Client: A glutamate on my target, a YD repeat protein from Leptotrichiaceae, faces both chains of my antibody Fv.
The target sequence is: MSEYLSDKPKKLIIKDKNGNIKNYQEFEHNNNGDPIYYKKVENERTTVELTYEYEYDEIGRKKVTKIADLITDNITIMEYEY
The starting design is: VH: QVQLQESGPGLVAPSQSLSITCTVSGFSLSLFDVNWVRQPPGKGLEWLGMIGPFDYKGYNSALKSRLSISKDNSKSQVFLKMNSLHTDDTARYYCARDQNAALDYWGQGTTLTVSS VL: DIVLTQSPASLSASVGETVTITCRASGNVDDYLAWYQQKQGKSPQLLVYYADDLEDGVPSRFSGSGSGTQYSLKINSLQPDDFGSYYCQHDYSPPFTFGGGTKLEIK

In silico complex, binder last:
Amino acid sequence: MSEYLSDKPKKLIIKDKNGNIKNYQEFEHNNNGDPIYYKKVENERTTVELTYEYEYDEIGRKKVTKIADLITDNITIMEYEY
Amino acid sequence: QVQLQESGPGLVAPSQSLSITCTVSGFSLSLFDVNWVRQPPGKGLEWLGMIGPFDYKGYNSALKSRLSISKDNSKSQVFLKMNSLHTDDTARYYCARDQNAALDYWGQGTTLTVSS
Amino acid sequence: DIVLTQSPASLSASVGETVTITCRASGNVDDYLAWYQQKQGKSPQLLVYYADDLEDGVPSRFSGSGSGTQYSLKINSLQPDDFGSYYCQHDYSPPFTFGGGTKLEIK
Repeated sequence: MSEYLSDKPKKLIIKDKNGNIKNYQEFEHNNNGDPIYYKKVENERTTVELTYEYEYDEIGRKKVTKIADLITDNITIMEYEY
Repeated sequence: QVQLQESGPGLVAPSQSLSITCTVSGFSLSLFDVNWVRQPPGKGLEWLGMIGPFDYKGYNSALKSRLSISKDNSKSQVFLKMNSLHTDDTARYYCARDQNAALDYWGQGTTLTVSS
Repeated sequence: DIVLTQSPASLSASVGETVTITCRASGNVDDYLAWYQQKQGKSPQLLVYYADDLEDGVPSRFSGSGSGTQYSLKINSLQPDDFGSYYCQHDYSPPFTFGGGTKLEIK
């Protein structure tokens, strides 16, 4: 089986007129195409940083999603019934 | 070129619900935040909420219980829903793109009137 | 929530004058402060972001300054097109509130 390179960007880089990188975003997905990491840097500071963890049922549907906000330390847990 | 366009019902009765759609072009909703802002007639700007990549969201604290923001990345649409409308919700509603911690592109806005 | 207090609420000035509008935050916004111009009947337009960075296409007679909790927008040599309303907004932490606005009128 070949590995697919996602057409989803892993990083969005914003350069100023002097070529400096002060703003960027980072994106990560797991093999199911679900987000697992998001980071936003604005004016050289991290303003958003999230991690996502999943549990899947036997046919690949999400059973649990856990979202950790690394800036605020908030955790959200979502459980799904089918 | 970056564009945003709001569409909504125009006139709604009190206690009903509002749904406004922001249709965007020239950028991807999977990469950029979109904010909602309203302006009552003759008054200032009021931030309502935002939605960003991976459905990261924020809401105006006073309105949070009545607001819901969602999007469909494949349709390039952002949705604002507001329940339990009051006449005080009469305003022009804007969507705007966030870049560099600021709202760099705005729609023309759509007017909502809440009246019997 | 961080509250932004703009001063003055309204201002009359003549073409060619220099004016300064201030924005005071109830807590540190760490230069995550933007300025917008809104002409009568139009959508707001971004002037300044990150406190002192000028948006592309905005005339250099506009400038932003400040840090922490105190910020200013300066307009040198007012032009007829500059009359309208001005708003500050912070983007430090949600909610991303606006100031109450400043109406700039021709004297």
How should I read your answers?

Consultant: That glutamate is Glu42. Numbering is sequential along each chain, and residues without a heavy-chain or light-chain label are the target's. All structures and effects come from comparing computed models, not from measurement. Each trial is judged against the baseline, the best design so far.

Client: I'm worried that heavy-chain leucine 31 to lysine, aspartate 33 to serine and proline 53 to valine, with light-chain aspartate 30 to glycine, might wreck binding. Should I be?

Consultant: Yes, predicted binding is far worse, with no reliable pose. The substitutions remove salt bridges to Lys40 and Arg45 and put a charge against nonpolar Pro9, Leu12 and Phe27. Any of these could be responsible.

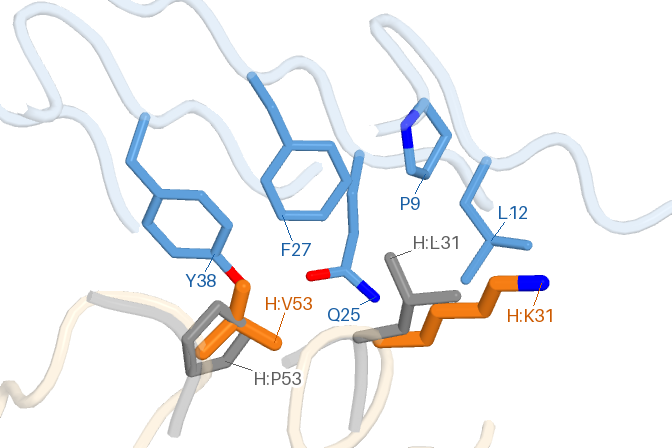
Heavy-chain Lys31 and Val53 are overlaid on the earlier pose near Leu12, Phe27 and Tyr38, with old side chains gray, new ones orange and the target blue. In every panel, a dashed line is a polar contact in that particular model; only those that persist from model to model count as bonds in the text.

Client: True or false: heavy-chain asparagine 100 to glycine with light-chain aspartate 30 to glutamate strengthens binding.

Consultant: False; modelled binding gets far weaker, and the antibody's placement becomes uncertain. Glycine gives up a side-chain hydrogen bond to Asn23, while glutamate keeps the charge facing Arg45. Their effects can't be separated here.

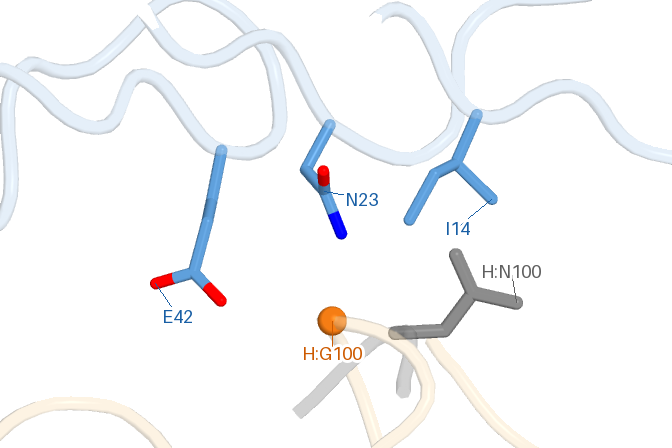
Heavy-chain Gly100 is shown with Ile14, Asn23 and Glu42.

Client: Are heavy-chain proline 53 to arginine, phenylalanine 54 to tyrosine and asparagine 100 to leucine, with light-chain tyrosine 32 to phenylalanine, tolerated?

Consultant: No, predicted affinity falls sharply, leaving no dependable pose. Arginine may suit the aromatic Phe27 and Tyr38 poorly, and the groups that hydrogen-bond to Asn23 and the Glu42 backbone are gone.

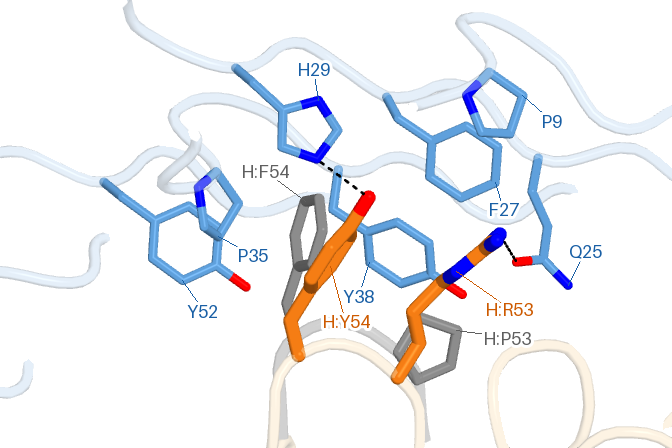
Heavy-chain Arg53 and Tyr54 appear with Phe27, Pro35, Tyr38 and Tyr52.

Client: Rate heavy-chain phenylalanine 54 to proline, with light-chain aspartate 30 to glutamate, tyrosine 32 to leucine and serine 93 to arginine: helps, hurts or neutral?

Consultant: Helps, in the prediction, and all four enter the baseline. The longer light-chain Glu30 keeps the Arg45 salt bridge, adding packing and a backbone hydrogen bond, while light-chain Arg93 reaches Ile71. Heavy-chain Pro54 retains Pro35, Tyr38 and Tyr52 but releases Phe27 and His29. Light-chain Leu32 rests only on Glu42. The credit belongs to the set.

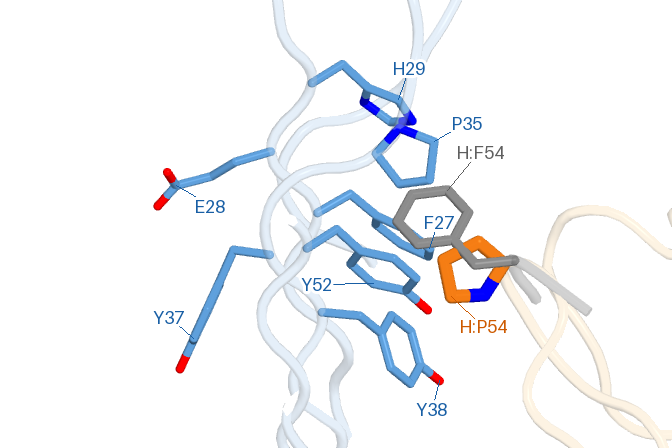
Heavy-chain Pro54 is shown with Phe27, His29, Pro35, Tyr38 and Tyr52.

Client: Should I worry about heavy-chain leucine 31 to tryptophan and proline 53 to valine, with light-chain aspartate 31 to glutamine and aspartate 91 to glutamate?

Consultant: Yes, binding is predicted to worsen greatly. Tryptophan adds contact with Pro9 and valine meets Phe27, but neutral light-chain Gln31 loses a salt bridge to Arg45, and light-chain Arg93 leaves Ile71. Those losses may outweigh the new packing.

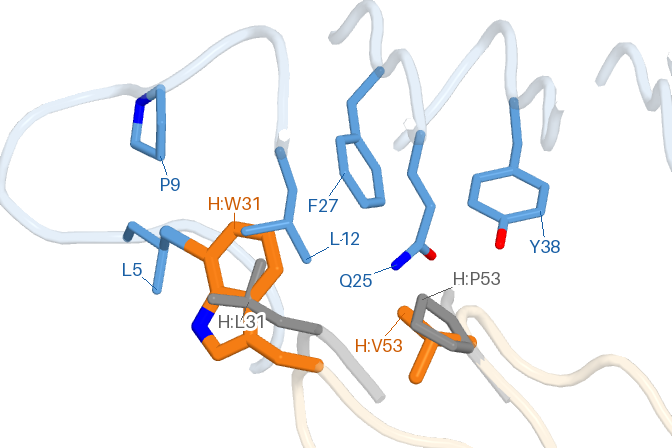
Heavy-chain Trp31 and Val53 appear with Pro9, Leu12, Phe27 and Tyr38.

Client: True or false: heavy-chain phenylalanine 32 to tyrosine with asparagine 100 to glycine improves binding.

Consultant: False; computed binding is much weaker, without a trustworthy pose. Heavy-chain Phe32 has no lasting contact to lose, whereas heavy-chain Asn100 lies against Lys22 and hydrogen-bonds to Asn23. Removing it may be costly in this setting.

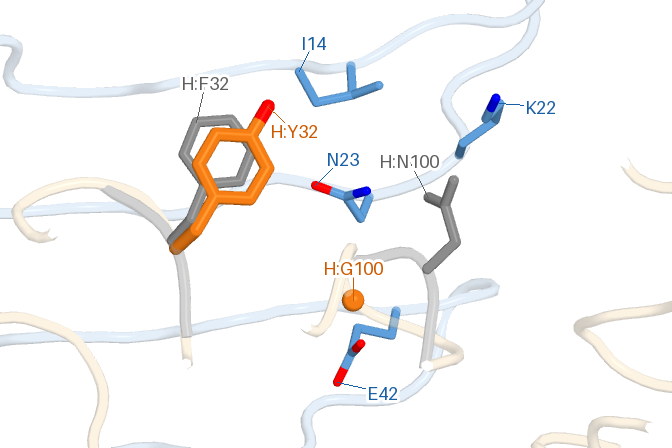
Heavy-chain Tyr32 and Gly100 are overlaid on the earlier pose near Ile14, Lys22 and Asn23.

Client: Does affinity survive heavy-chain aspartate 98 to histidine, glutamine 99 to phenylalanine and asparagine 100 to histidine, with light-chain arginine 93 to glycine?

Consultant: No, the predicted loss is large, and no convincing pose emerges. Three consecutive rings may crowd the heavy-chain CDR3 loop near Ile14, Asn23 and Glu42, and glycine cannot reach Ile71.

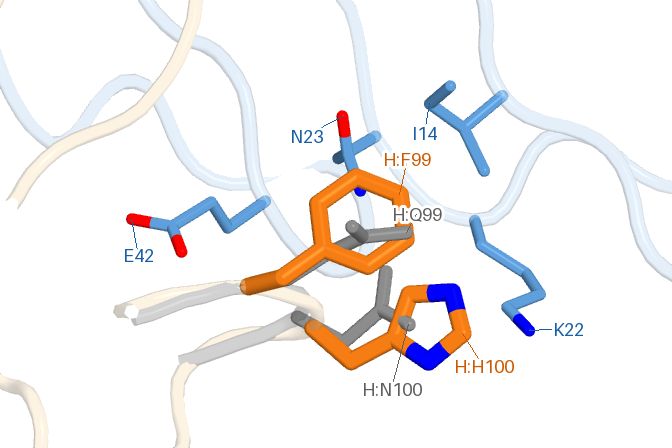
Heavy-chain Phe99 and His100 are overlaid on the earlier pose near Ile14, Asn23 and Glu42.

Client: How would you rate heavy-chain phenylalanine 32 to tyrosine with glycine 58 to alanine?

Consultant: Neutral in the model, so the baseline stays. Tyrosine merely grazes Ile14, and heavy-chain position 58 makes no stable contact either way. This points to the glycine as the likelier problem in the earlier pairing with this tyrosine.

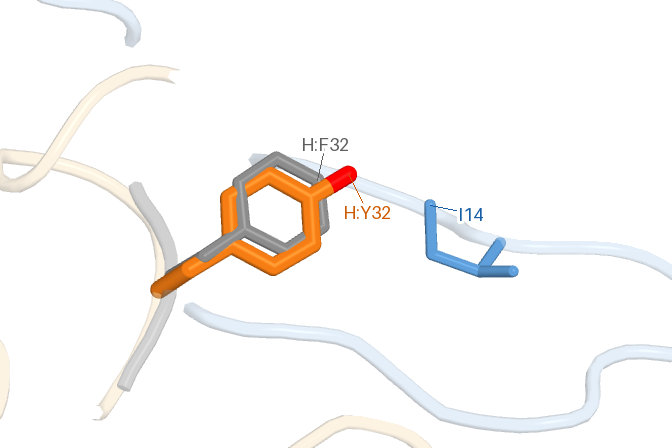
Heavy-chain Tyr32 is shown beside Ile14.

Client: I'm uneasy about heavy-chain serine 30 to aspartate and proline 53 to tyrosine, with light-chain leucine 32 to arginine and tyrosine 92 to glutamine. Should I be?

Consultant: Yes, expected binding is far worse, and the pose is unresolved. Tyrosine may be too bulky where proline meets Tyr38. The arginine, though near acidic Glu42, also brings positive charge toward Arg45.

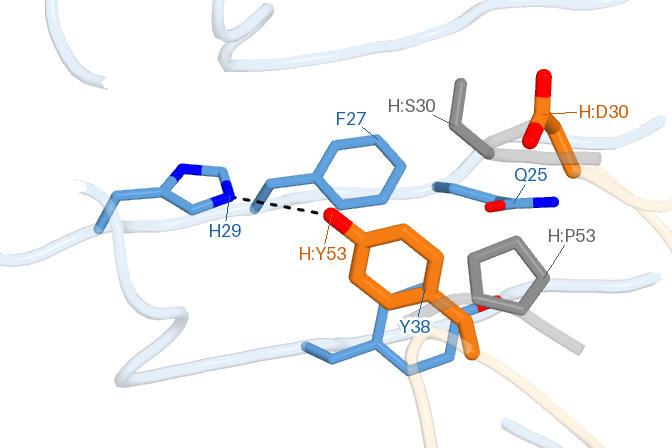
Heavy-chain Asp30 and Tyr53 appear with Gln25, Phe27, His29 and Tyr38.

Client: True or false: heavy-chain phenylalanine 32 to tyrosine and lysine 57 to threonine, with light-chain aspartate 91 to glutamine and tyrosine 92 to tryptophan, strengthen binding.

Consultant: True, predicted binding improves, and all four carry forward. Glutamine removes a negative charge beside Glu42, and the broad tryptophan ring covers Arg45 and Thr47, where tyrosine only brushes Thr47. Light-chain Tyr50 trades a hydrogen bond to the Asn43 backbone for bonds to Asn23 and Glu42. Neither heavy-chain substitution makes lasting contact, so the light-chain pair probably matters more.

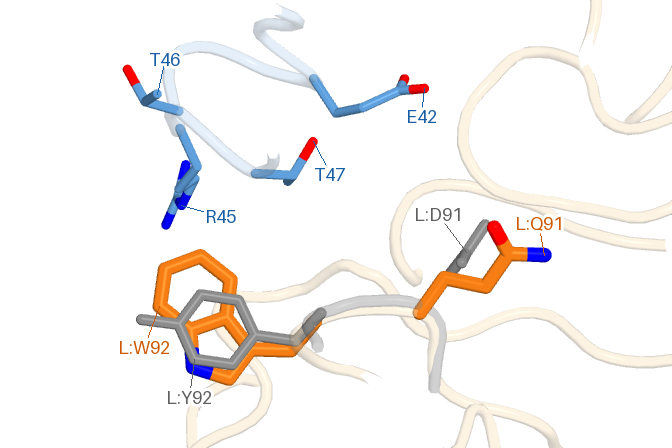
Light-chain Gln91 and Trp92 appear with Glu42, Arg45, Thr46 and Thr47.

Client: Is heavy-chain proline 54 to phenylalanine, with light-chain glutamate 30 to aspartate, glutamine 91 to aspartate and arginine 93 to threonine, tolerated?

Consultant: No, modelled affinity drops steeply. Phenylalanine regains Phe27 and His29, and light-chain Asp30 keeps the Arg45 contacts. But light-chain Asp91 restores the like charge beside Glu42, threonine loses Ile71 and the Thr46 backbone, and light-chain Tyr50 loses its bonds to Asn23 and Glu42. Repulsion plausibly contributes.

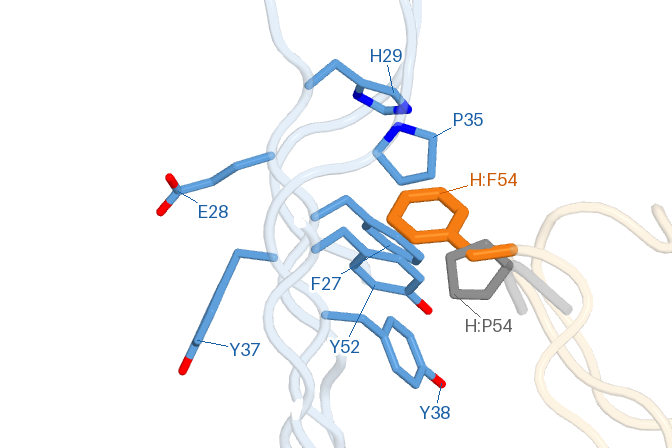
Heavy-chain Phe54 is shown with Phe27, His29, Pro35, Tyr38 and Tyr52.

Client: Helps, hurts or neutral: heavy-chain tyrosine 56 to phenylalanine with light-chain leucine 32 to tyrosine?

Consultant: Hurts, by prediction. Phenylalanine still covers Val48 and Leu50. Tyrosine spreads across Glu42, Asn43, Arg45 and Thr47, but light-chain Asp31 loses its Arg45 salt bridge and light-chain Glu30 its backbone hydrogen bond. The ring may displace useful neighbours.

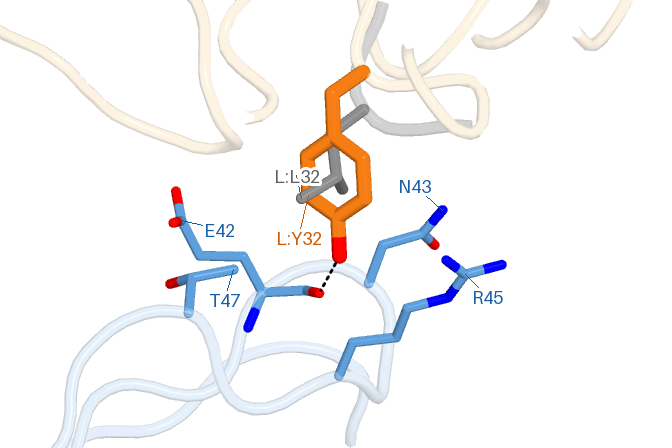
Light-chain Tyr32 appears with Glu42, Asn43, Arg45 and Thr47.

Client: Might heavy-chain aspartate 98 to glycine with asparagine 100 to glycine wreck binding?

Consultant: No, it is predicted to enhance it, and both join the baseline. Losing the aspartate sacrifices a salt bridge to Lys40 but removes another negative charge near Glu42. The hydrogen bond to Asn23 goes, while light-chain Tyr49 settles against Lys22. Heavy-chain Gly100 also features in two poor variants, so its effect seems to depend on context, perhaps on clearing the nearby acids.

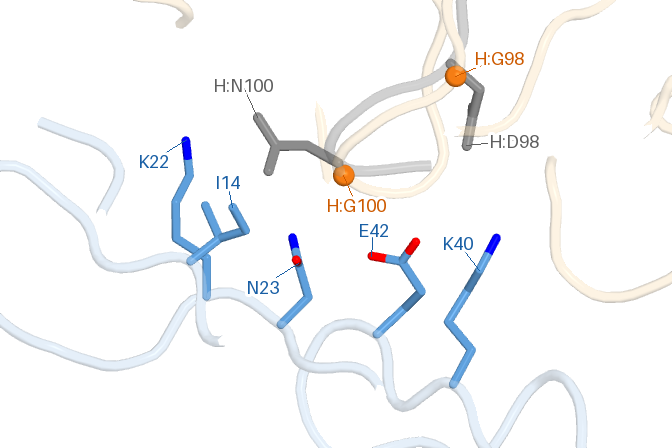
Heavy-chain Gly98 and Gly100 appear with Lys22, Asn23, Lys40 and Glu42.

Client: True or false: heavy-chain glycine 98 to aspartate, with light-chain glutamate 30 to aspartate, leucine 32 to phenylalanine and arginine 93 to aspartate, strengthens binding.

Consultant: False; predicted binding is far weaker. An acid again sits near Glu42, light-chain Asp30 keeps only its Arg45 salt bridge, and the Ile71 contact disappears. Phenylalanine touches more of the target, yet light-chain Tyr50 loses its bonds to Asn23 and Glu42.

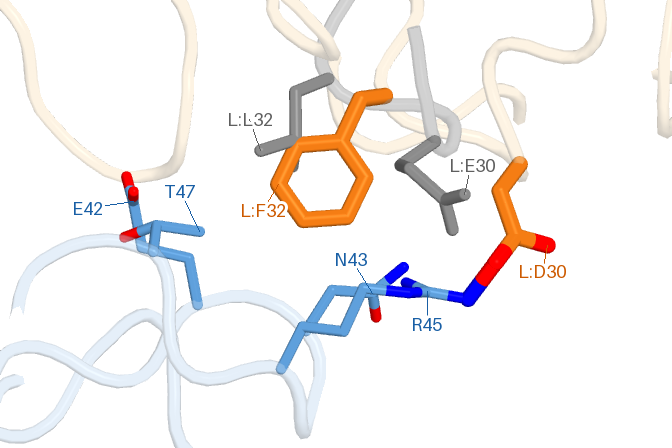
Light-chain Asp30 and Phe32 appear with Glu42, Asn43, Arg45 and Thr47.

Client: Is heavy-chain tyrosine 56 to histidine with light-chain tyrosine 50 to threonine tolerated without loss of affinity?

Consultant: No, computed affinity declines. Histidine keeps Val48 and Leu50, so suspicion falls on the light chain. Its tyrosine packs against Lys22, Glu42 and Asn43 and hydrogen-bonds to Asn23, Glu42 and the Lys22 backbone. The short threonine reaches only Asn43.

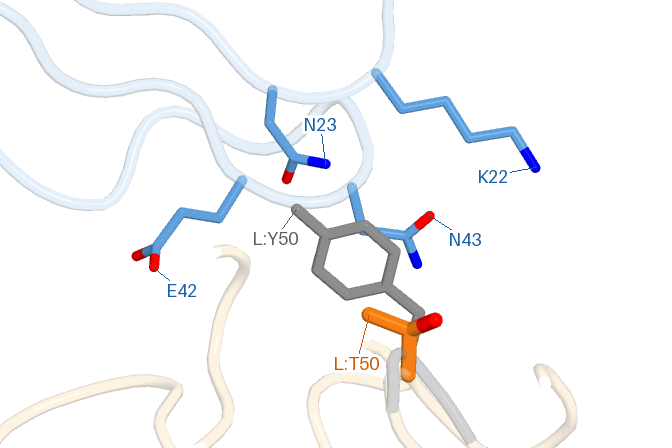
Light-chain Thr50 is shown with Lys22, Asn23, Glu42 and Asn43.

Client: Rate heavy-chain serine 28 to asparagine with light-chain glutamate 30 to methionine.

Consultant: Neutral, as modelled, and neither is kept. Asparagine just skims Tyr4. Methionine loses the Arg45 salt bridge but preserves the packing and backbone hydrogen bond, suggesting that this position can do without its charge.

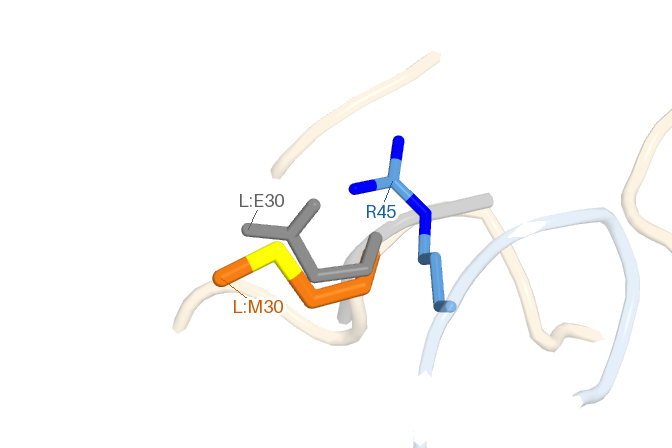
Light-chain Met30 is shown beside Arg45.

Client: Should I worry about heavy-chain serine 30 to arginine with proline 53 to methionine?

Consultant: Yes, predicted binding is much worse. Arginine gains a salt bridge to Asp7, and methionine keeps Phe27 and Tyr38, so the contacts don't explain it. Proline's rigidity may help shape the heavy-chain CDR2 loop.

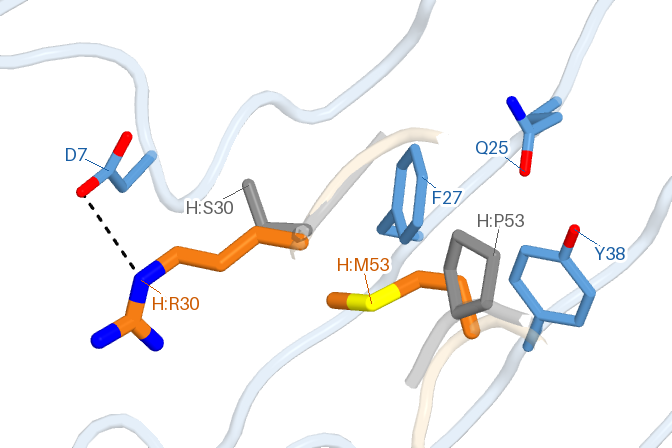
Heavy-chain Arg30 and Met53 appear with Asp7, Gln25, Phe27 and Tyr38.

Client: Which design comes out best overall?

Consultant: The baseline that gains the two glycines, with a confidently modelled interface and far better predicted binding than the start. It carries heavy-chain Tyr32, Pro54, Thr57, Gly98 and Gly100, and light-chain Glu30, Leu32, Gln91, Trp92 and Arg93.
Its sequence is: VH: QVQLQESGPGLVAPSQSLSITCTVSGFSLSLYDVNWVRQPPGKGLEWLGMIGPPDYTGYNSALKSRLSISKDNSKSQVFLKMNSLHTDDTARYYCARGQGAALDYWGQGTTLTVSS VL: DIVLTQSPASLSASVGETVTITCRASGNVEDLLAWYQQKQGKSPQLLVYYADDLEDGVPSRFSGSGSGTQYSLKINSLQPDDFGSYYCQHQWRPPFTFGGGTKLEIK

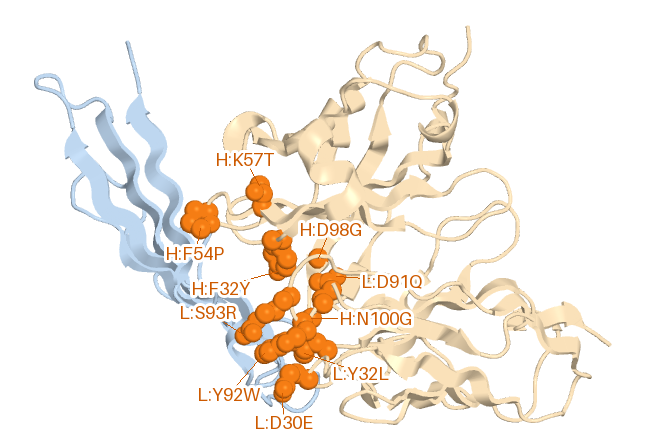
The final complex shows the target in pale blue, the binder in pale orange and side chains differing from the start as orange spheres.

Client: So what does this target want from a binder?

Consultant: Around Glu42, the predictions favor uncharged partners: light-chain Tyr50 for its ring and hydroxyl, light-chain Leu32 and Gln91, and small heavy-chain residues at 98, 100 and 101. For Arg45, they favor a long side chain at light-chain 30, an acid at light-chain 31 and tryptophan at light-chain 92, with light-chain Arg93 reaching Ile71 nearby.

On the nonpolar strand surface, they favor heavy-chain Leu31 against Leu12 and Phe27, compact prolines at heavy-chain 53 and 54 against Tyr38, and heavy-chain Tyr56 over Val48 and Leu50. Heavy-chain Asp33 supplies the counter-charge to Lys40.

Since the substitutions come in groups, individual preferences remain inferences. Still, the predictions argue against acids beside Glu42, an aromatic ring at light-chain 32, shortening light-chain Tyr50 and replacing heavy-chain Pro53, even where a replacement touches more of the target.